The starting design was a 68-residue minibinder that lay against its target, a PTS EIIA type-4 domain-containing protein from Bacillota, using its N-terminal loop and first helix.

Target sequence: MISLLLLSHGSFADGVKQSLNRFYGESVQIDACCLLNEDDPKHFCDRILQIYRLNQPFEGMLILTDLEDGITTDCAAHVAKLFGDVRVVTGLNLKMALEACALRGELDLNTLARRIAHDAAASIRILP

Starting binder sequence: MKLNPDFAKARPTSERGGELYLHLLEEAYELAAGDPEKQAALAEAIADFEVYHPELMRRLRRERGRRR

Folding the sequences together gives this model.
Amino acid sequence: MISLLLLSHGSFADGVKQSLNRFYGESVQIDACCLLNEDDPKHFCDRILQIYRLNQPFEGMLILTDLEDGITTDCAAHVAKLFGDVRVVTGLNLKMALEACALRGELDLNTLARRIAHDAAASIRILP
Amino acid sequence: MKLNPDFAKARPTSERGGELYLHLLEEAYELAAGDPEKQAALAEAIADFEVYHPELMRRLRRERGRRR
């Protein structure tokens, strides 16, 4: 099973996690780290490393970040360069998070990352 | 801990990226306590970082020396 870590500027990642709990209940093992205005990027990276260490029984870690650029994605990308069992998908939305939860027990890390990135983007539509 | 096979070849392109990656290497070294093979690889990567980022290393040494 792949562990999930949500990163955001501000409380967005916590909000996504709360929405996921509505669908899956409190049994979902998902971590969220919210970057506050005065947070030091090095300390934020340390929080990511601590979660990575605690999640070592998992088959890998998928980090979902709010924006394509910025401190959250920068930290995540550097962690993924360092550790071979870490991948990053940017542009977090609720569809991405829901699909990650549904498929993380069935797909390997790289396949999961590709699938959710594609499907999250494709889910964005203008109606009618 | 599973180090990327080419983790030592990462070449951050910005001064902030370089500072963050060096910090991560140093923290991973501490986390690898009890695994001398991984610690040796991380120590070598930290030492090699100076070769690829000499201006950043000089700046960081000056800043660390002034924070006493």
């Amino acid at each position: 099973m792949i562990s999930l870590l949500l990163l955001s500027h501000g409380s967005f990642a916590d909000g996504v996690k709360q929405s996921l709990n509505r669908f899956y209940g409190e049994s979902v093992q998902i971590d969220a780290c919210c970057l506050l205005n005065e947070d030091d990027p090095k300390h934020f990276c340390d929080r990511i490393l601590q979660i990575y260490r605690l999640n070592q029984p998992f088959e890998g870690m998928l980090i979902l970040t709010d924006l394509e650029d910025g401190i959250t994605t920068d930290c995540a990308a550097h962690v993924a360069k360092l550790f071979g069992d870490v991948r990053v998908v940017t542009g977090l939305n609720l569809k991405m998070a829901l699909e990650a939860c549904a498929l993380r027990g069935e797909l390997d890390l790289n396949t999961l990352a590709r699938r959710i990135a594609h499907d999250a983007a494709a889910s964005i539509r203008i109606l009618p | 801990m599973k180090l990327n096979p080419d983790f030592a070849k990462a070449r951050p392109t910005s001064e902030r990226g370089g500072e963050l990656y060096l910090h991560l290497l140093e923290e991973a070294y501490e986390l690898a306590a009890g695994d001398p093979e991984k610690q040796a690889a991380l120590a070598e990567a930290i030492a090699d970082f100076e070769v690829y980022h000499p201006e950043l290393m000089r700046r960081l040494r000056r800043e660390r020396g002034r924070r006493r």

The binder's loop made backbone hydrogen bonds with the target's Tyr52, Leu82 and Gly84, among others. On the binder's first helix, Leu20, Tyr21 and Leu24 covered a helical target surface that included Cys45, Leu49, His78 and Val79, while Glu19, His23 and Glu27 faced the target's Lys42 and Asp46. All structures and effects described here came from comparing computed models, not from measurement.

The first variant carried Glu27Arg, which the model estimated would boost binding. The binder's glutamate had packed on the target's Leu49 but placed a negative charge near its Asp46. Arginine kept the packing and replaced that likely repulsion with a salt bridge. Another salt bridge appeared between the binder's Arg16 and the target's Asp74. This became the best design so far.

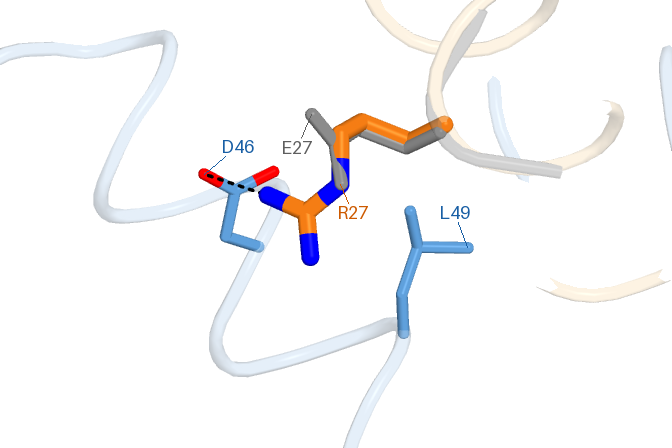
Glu27Arg beside the target's Asp46 and Leu49, with the old side chain in gray, the new one in orange and target residues in blue. Here and below, any dashes link polar atoms that lie close in one sampled model; the discussion ignores those that don't recur across predictions.

Between Ala10Val/Tyr21Trp/Arg67Ala and the best design so far, the better predicted binder was the variant. In the loop, valine packed on the target's Lys81, which alanine had only grazed. On the first helix, the larger tryptophan ring reached the target's Lys81 as well as His78 and Leu82. Removing the binder's Arg67 took a positive charge away from the target's Lys42. Any of these could have helped, and all three were carried forward.

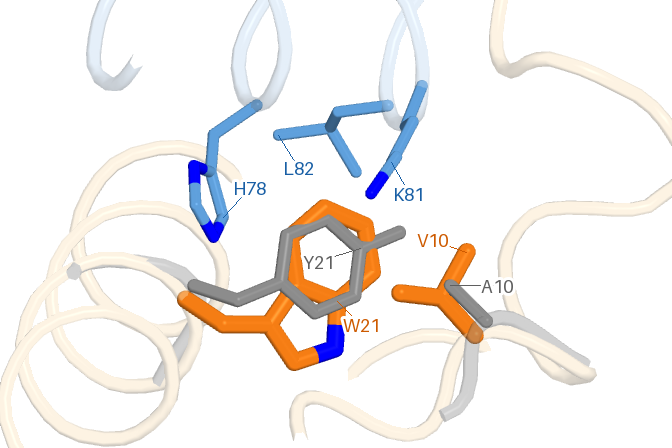
Tyr21Trp and Ala10Val with the target's His78, Lys81 and Leu82.

For Glu55Ala, predicted affinity was essentially flat. Neither side chain at this position on the binder's third helix made lasting contact with the target, and the mutation was not kept.

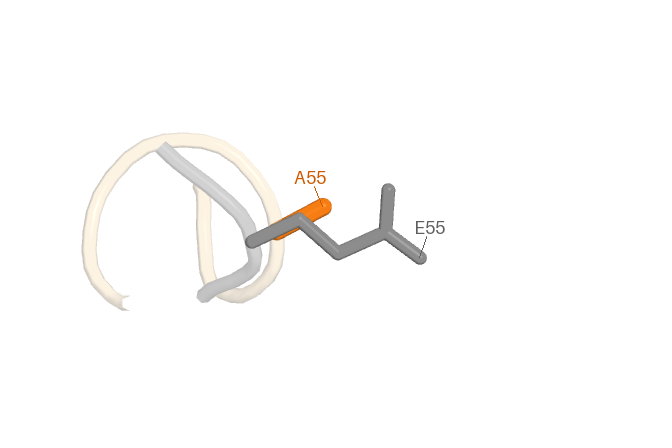
Glu55Ala, with no target residue close enough to be drawn.

In the Phe7Leu/Val10Ile/Glu19Asn variant, the modelled interaction was weakened. Leucine and isoleucine still met the target's Leu82 and Lys81, respectively, but asparagine could not maintain the salt bridge to its Lys42. The binder's Leu3 and Asn4 also lost some packing, suggesting a less well seated loop. The variant was dropped.

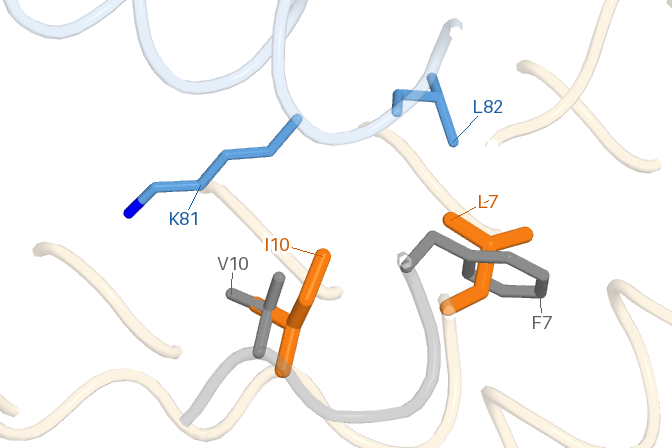
Phe7Leu and Val10Ile against the target's Lys81 and Leu82.

Following His23Arg/Leu24Tyr/Ala28Met, the binder was expected to bind far less tightly, and the model could not place it reliably. The binder's His23 had hydrogen-bonded to the target's Asp46, and its Leu24 had nestled among the target's Cys45, Leu49, His78 and Val79. Three larger side chains on one helix face may have crowded the site. None was kept.

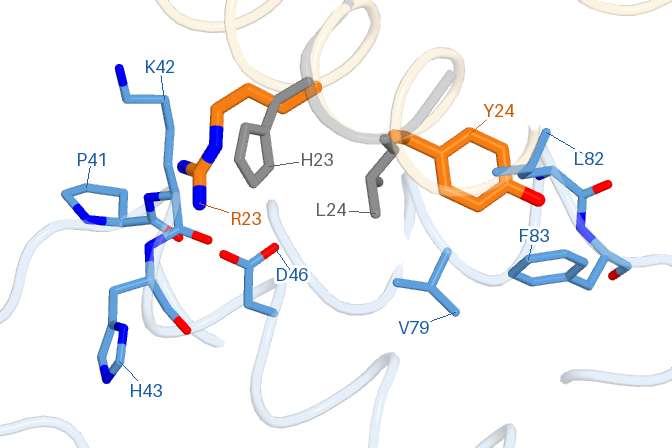
Leu24Tyr and His23Arg laid onto the earlier design's pose, near target residues including Lys42, Asp46, Val79 and Leu82.

Modelling suggested that with Ala28Val/Tyr52His the binder roughly retained its affinity. Valine packed against the target's Leu49, Leu82 and Phe83, where alanine had made only glancing contact, but the binder's Leu24 lost touch with the target's Cys45. The binder's own position 52, on its second helix, stayed clear of the interface. The added packing brought no evident benefit, and the best design so far stood.

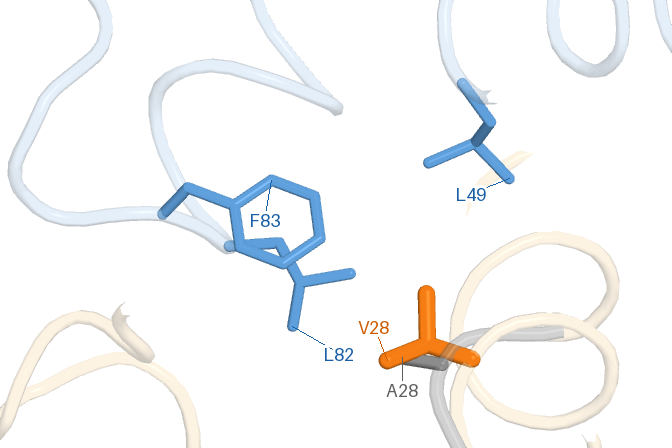
Ala28Val with the target's Leu49, Leu82 and Phe83.

The model estimated that Glu19Leu left binding about unchanged. Both the packing and the salt bridge with the target's Lys42 disappeared, so this ion pair seemed dispensable and was probably not the main reason for the earlier loss with Phe7Leu/Val10Ile/Glu19Asn. Leucine was not adopted.

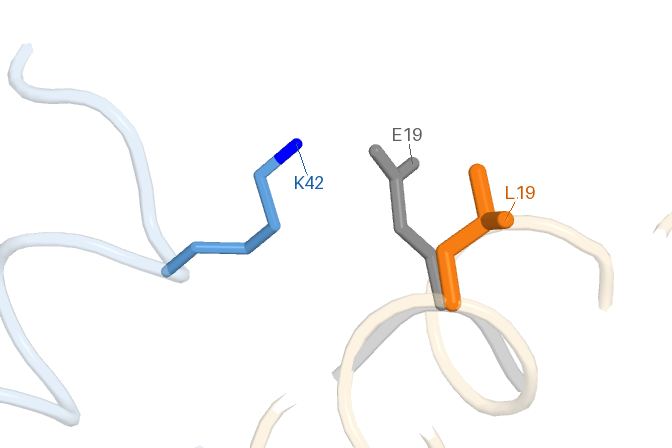
Glu19Leu near the target's Lys42.

When Lys2Arg/Leu24Met/Arg27His was compared with the best design so far, the variant was the weaker predicted binder. Arginine preserved the loop's backbone hydrogen bonds, and methionine kept leucine's contacts while also reaching the target's Leu82. Histidine hydrogen-bonded to the target's Asp46. Losing a full positive charge there may have mattered, although the arginine's salt bridge was not seen in this comparison, and the contacts did not clearly explain the decline. The variant was set aside.

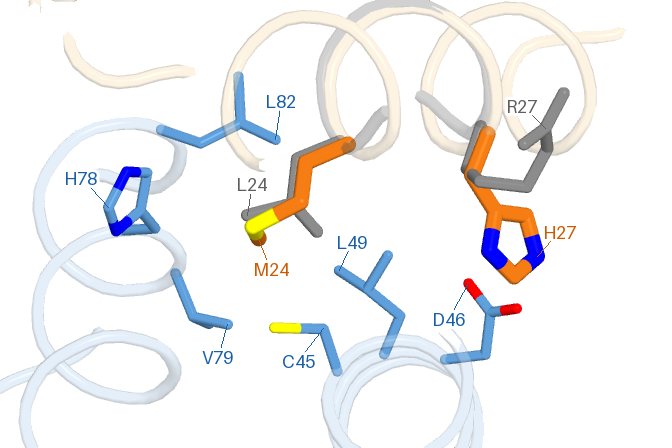
Leu24Met and Arg27His with target residues including Asp46, Leu49, Val79 and Leu82.

For Asn4Asp/Glu19Lys/Leu24Gln, predicted affinity fell sharply, and no dependable binding position emerged. Aspartate lacks the amide with which the binder's Asn4 had donated a hydrogen bond to the backbone of the target's Lys81. Lysine would bring a like charge toward the target's Lys42, and glutamine a polar group into a largely hydrophobic patch. Each was a plausible liability, and none was carried forward.

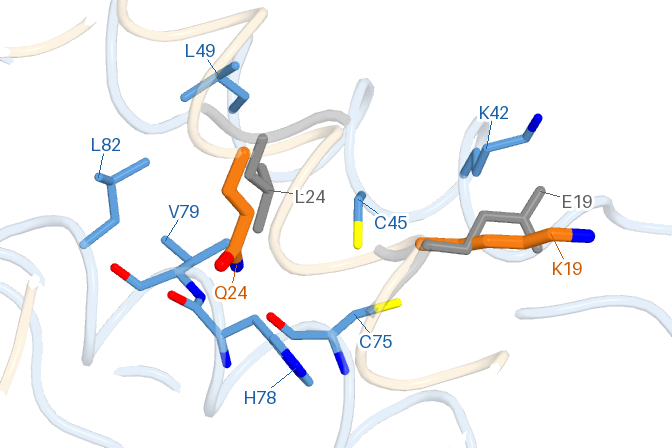
Leu24Gln and Glu19Lys laid onto the earlier design's pose, near target residues including Lys42, Cys45, Leu49 and Val79.

In the Leu22Gly/Arg66Glu variant, the modelled interaction was strengthened. Neither position, on the first and third helices respectively, steadily touched the target before or after. Elsewhere, the binder's Leu60 now packed on the target's Lys42, its Glu63 formed a salt bridge with that lysine, and its Leu20 reached the target's Asp74. The effect was presumably indirect, perhaps a shift of the third helix toward the target. This became the best design so far.

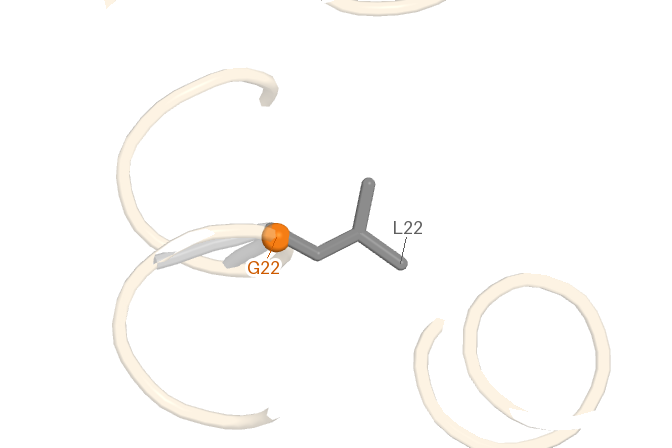
Leu22Gly, with no target residue near enough to be drawn.

Following Leu20Lys, the binder was expected to bind much less tightly. Leucine had packed on the target's Pro41, Lys42, Asp74 and Cys75. Lysine left the first two for the target's Cys45 and His78 and formed a salt bridge with its Asp74, while the binder's Arg16 lost its own bridge to that residue. The mutation apparently just traded one ion pair for another while putting a charge in a site suited to a hydrophobic group. It was discarded.

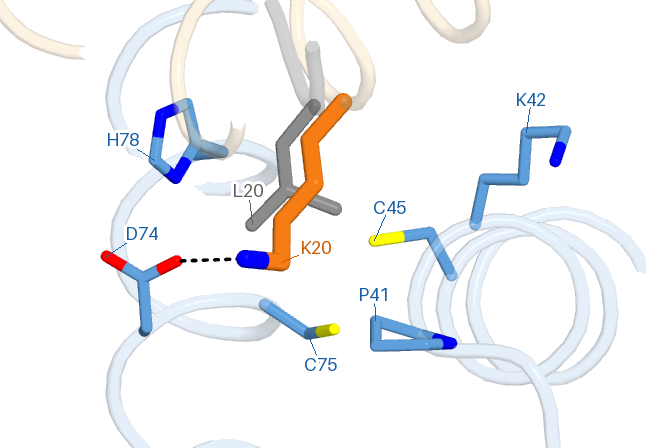
Leu20Lys among the target's Pro41, Lys42, Cys45, Asp74, Cys75 and His78.

Modelling suggested that with Leu20Ile/Leu24Ile the binder's affinity stayed about the same. The binder's Ile20 shifted toward the target's Cys45 and His78 much as lysine had, but it was uncharged and the Arg16 bridge survived. Its Ile24 kept leucine's contacts and added the target's Leu82. Both sites seemed to tolerate a similarly sized aliphatic residue, but the leucines were retained.

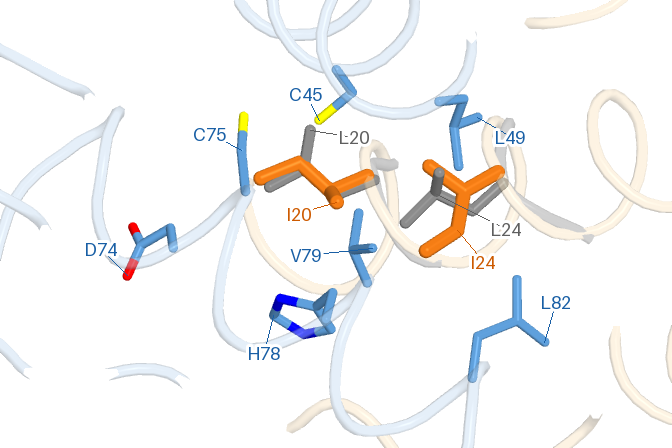
Leu20Ile and Leu24Ile with target residues including Cys45, Leu49, Cys75 and His78.

The model estimated that Asn4Leu/Leu20Tyr greatly diminished binding, and it left the binder's placement uncertain. Leucine could not supply asparagine's side-chain hydrogen bond to the target's backbone, and tyrosine may have been too bulky for the site by the target's Cys75. Their effects could not be separated, and both were dropped.

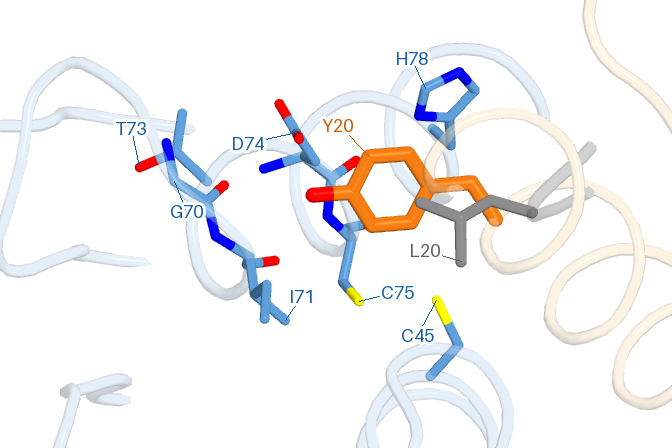
Leu20Tyr laid onto the earlier design's pose, near target residues including Cys45, Asp74, Cys75 and His78.

Between Lys2Pro/Phe7Lys and the best design so far, the variant was by far the weaker predicted binder. Proline has no backbone NH, and the hydrogen bond from this position to the target's Tyr52 vanished. Lysine gave up phenylalanine's hydrophobic contact with the target's Leu82 and lay against its Lys81. The binder's Leu3 and Asn4 also came away from the target's Phe83, suggesting a loosened loop. Neither mutation was kept.

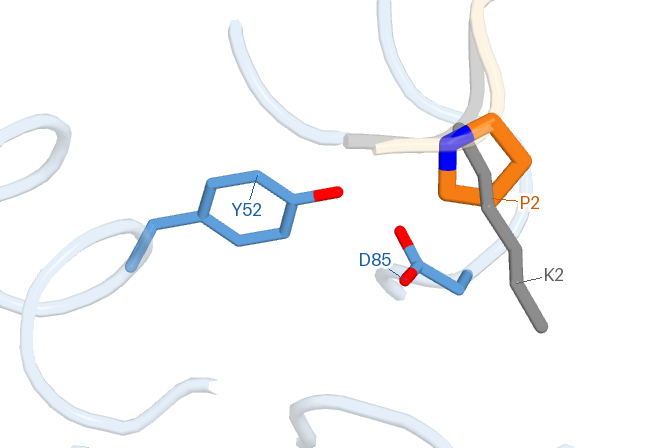
Lys2Pro beside the target's Tyr52 and Asp85.

For Leu20Pro/Leu31Tyr, predicted affinity dropped steeply, with no trustworthy model of the complex. Proline would remove much of the packing at the binder's position 20 and could distort the first helix. Farther along that helix, tyrosine replaced a leucine that had rested on the target's Arg53. The best design so far was unchanged.

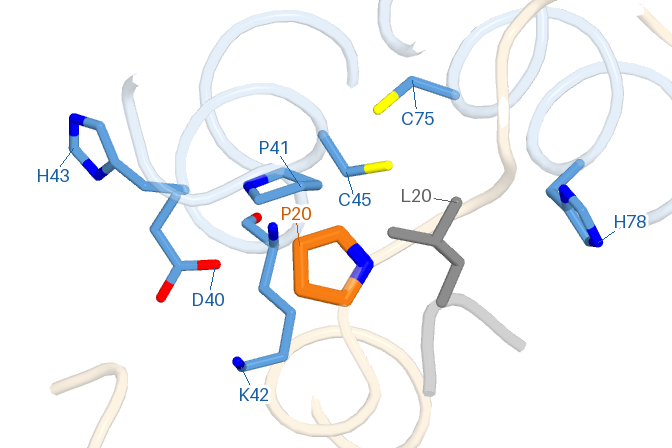
Leu20Pro laid onto the earlier design's pose, near target residues including Pro41, Lys42, Cys45 and Cys75.

In the Arg16Lys/Leu25Tyr variant, the modelled interaction was greatly weakened. Lysine conserved the charge but lost the salt bridge to the target's Asp74, perhaps for want of arginine's reach and broad guanidinium group. Tyrosine packed on the target's Leu82, which leucine had only brushed, but the binder's Val10 and Leu20 lost contact with the target's Lys81 and Asp74, respectively. The variant was dropped.

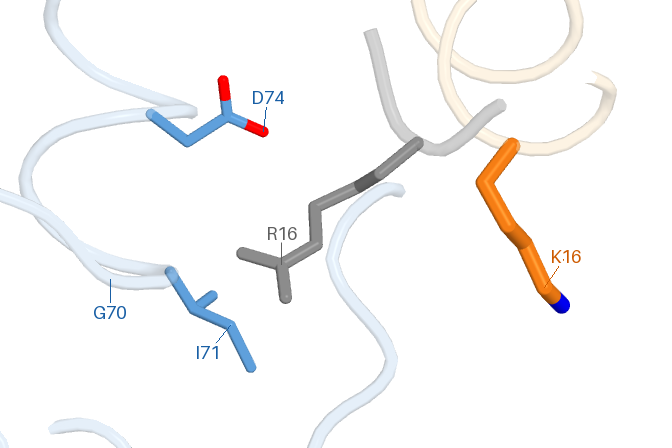
Arg16Lys near the target's Gly70, Ile71 and Asp74.

Following Lys2His/Arg16His/Leu20Tyr, the binder was expected to bind far less tightly. The binder's His2 preserved the backbone hydrogen bonds, but its His16 failed to engage the target's Asp74. Tyrosine found room against the target's Cys45 and His78, while the binder's Leu24 lost its contact with that cysteine. The missing salt bridge and altered packing were the likelier causes, and the variant was not kept.

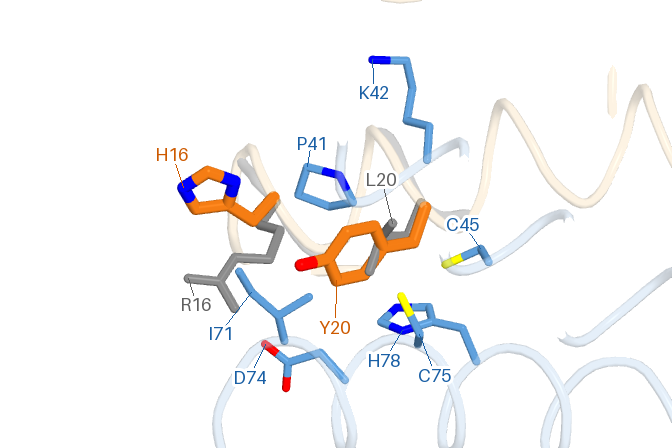
Leu20Tyr and Arg16His with target residues including Pro41, Cys45, Asp74 and His78.

The best design overall combined Glu27Arg, Ala10Val/Tyr21Trp/Arg67Ala and Leu22Gly/Arg66Glu. It had a confidently modelled interface and was predicted to bind far better than the starting design.

Final binder sequence: MKLNPDFAKVRPTSERGGELWGHLLERAYELAAGDPEKQAALAEAIADFEVYHPELMRRLRRERGEAR

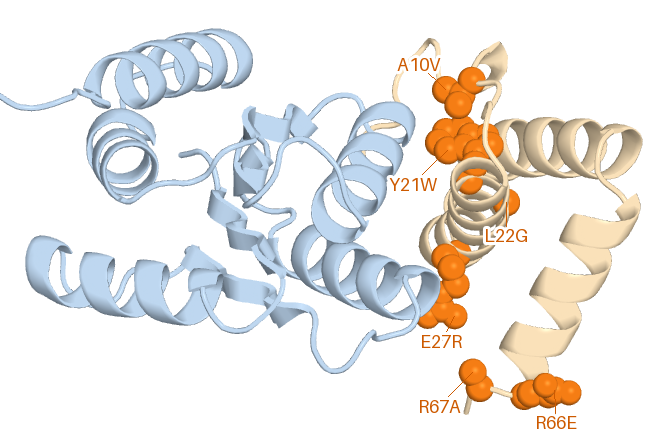
The final complex, with the target in pale blue, the binder in pale orange and side chains that differ from the start as orange spheres.

The predictions favored a hydrophobic center flanked by complementary charges. Binder positions 20 and 24 suited leucine or isoleucine over the target's Cys45, Leu49, Cys75 and Val79, with Trp21 and Val10 covering the area around the target's Lys81. Arginines at binder positions 16 and 27 matched the target's Asp74 and Asp46, and the binder's His23 also bonded to the latter. The target's Lys42 paired with the binder's Glu63, whereas the binder's Glu19 appeared optional. In the binder's loop, the favored designs kept the backbone hydrogen bonds at position 2, the amide of Asn4 and the ring of Phe7.

The predictions argued most directly against an acid facing the target's Asp46 and a lysine at binder position 20. With less certainty, since these mutations came in groups, they also disfavored proline at binder positions 2 or 20, tyrosine at 20 or 24, glutamine at 24, and replacing Asn4, Phe7 or Arg16.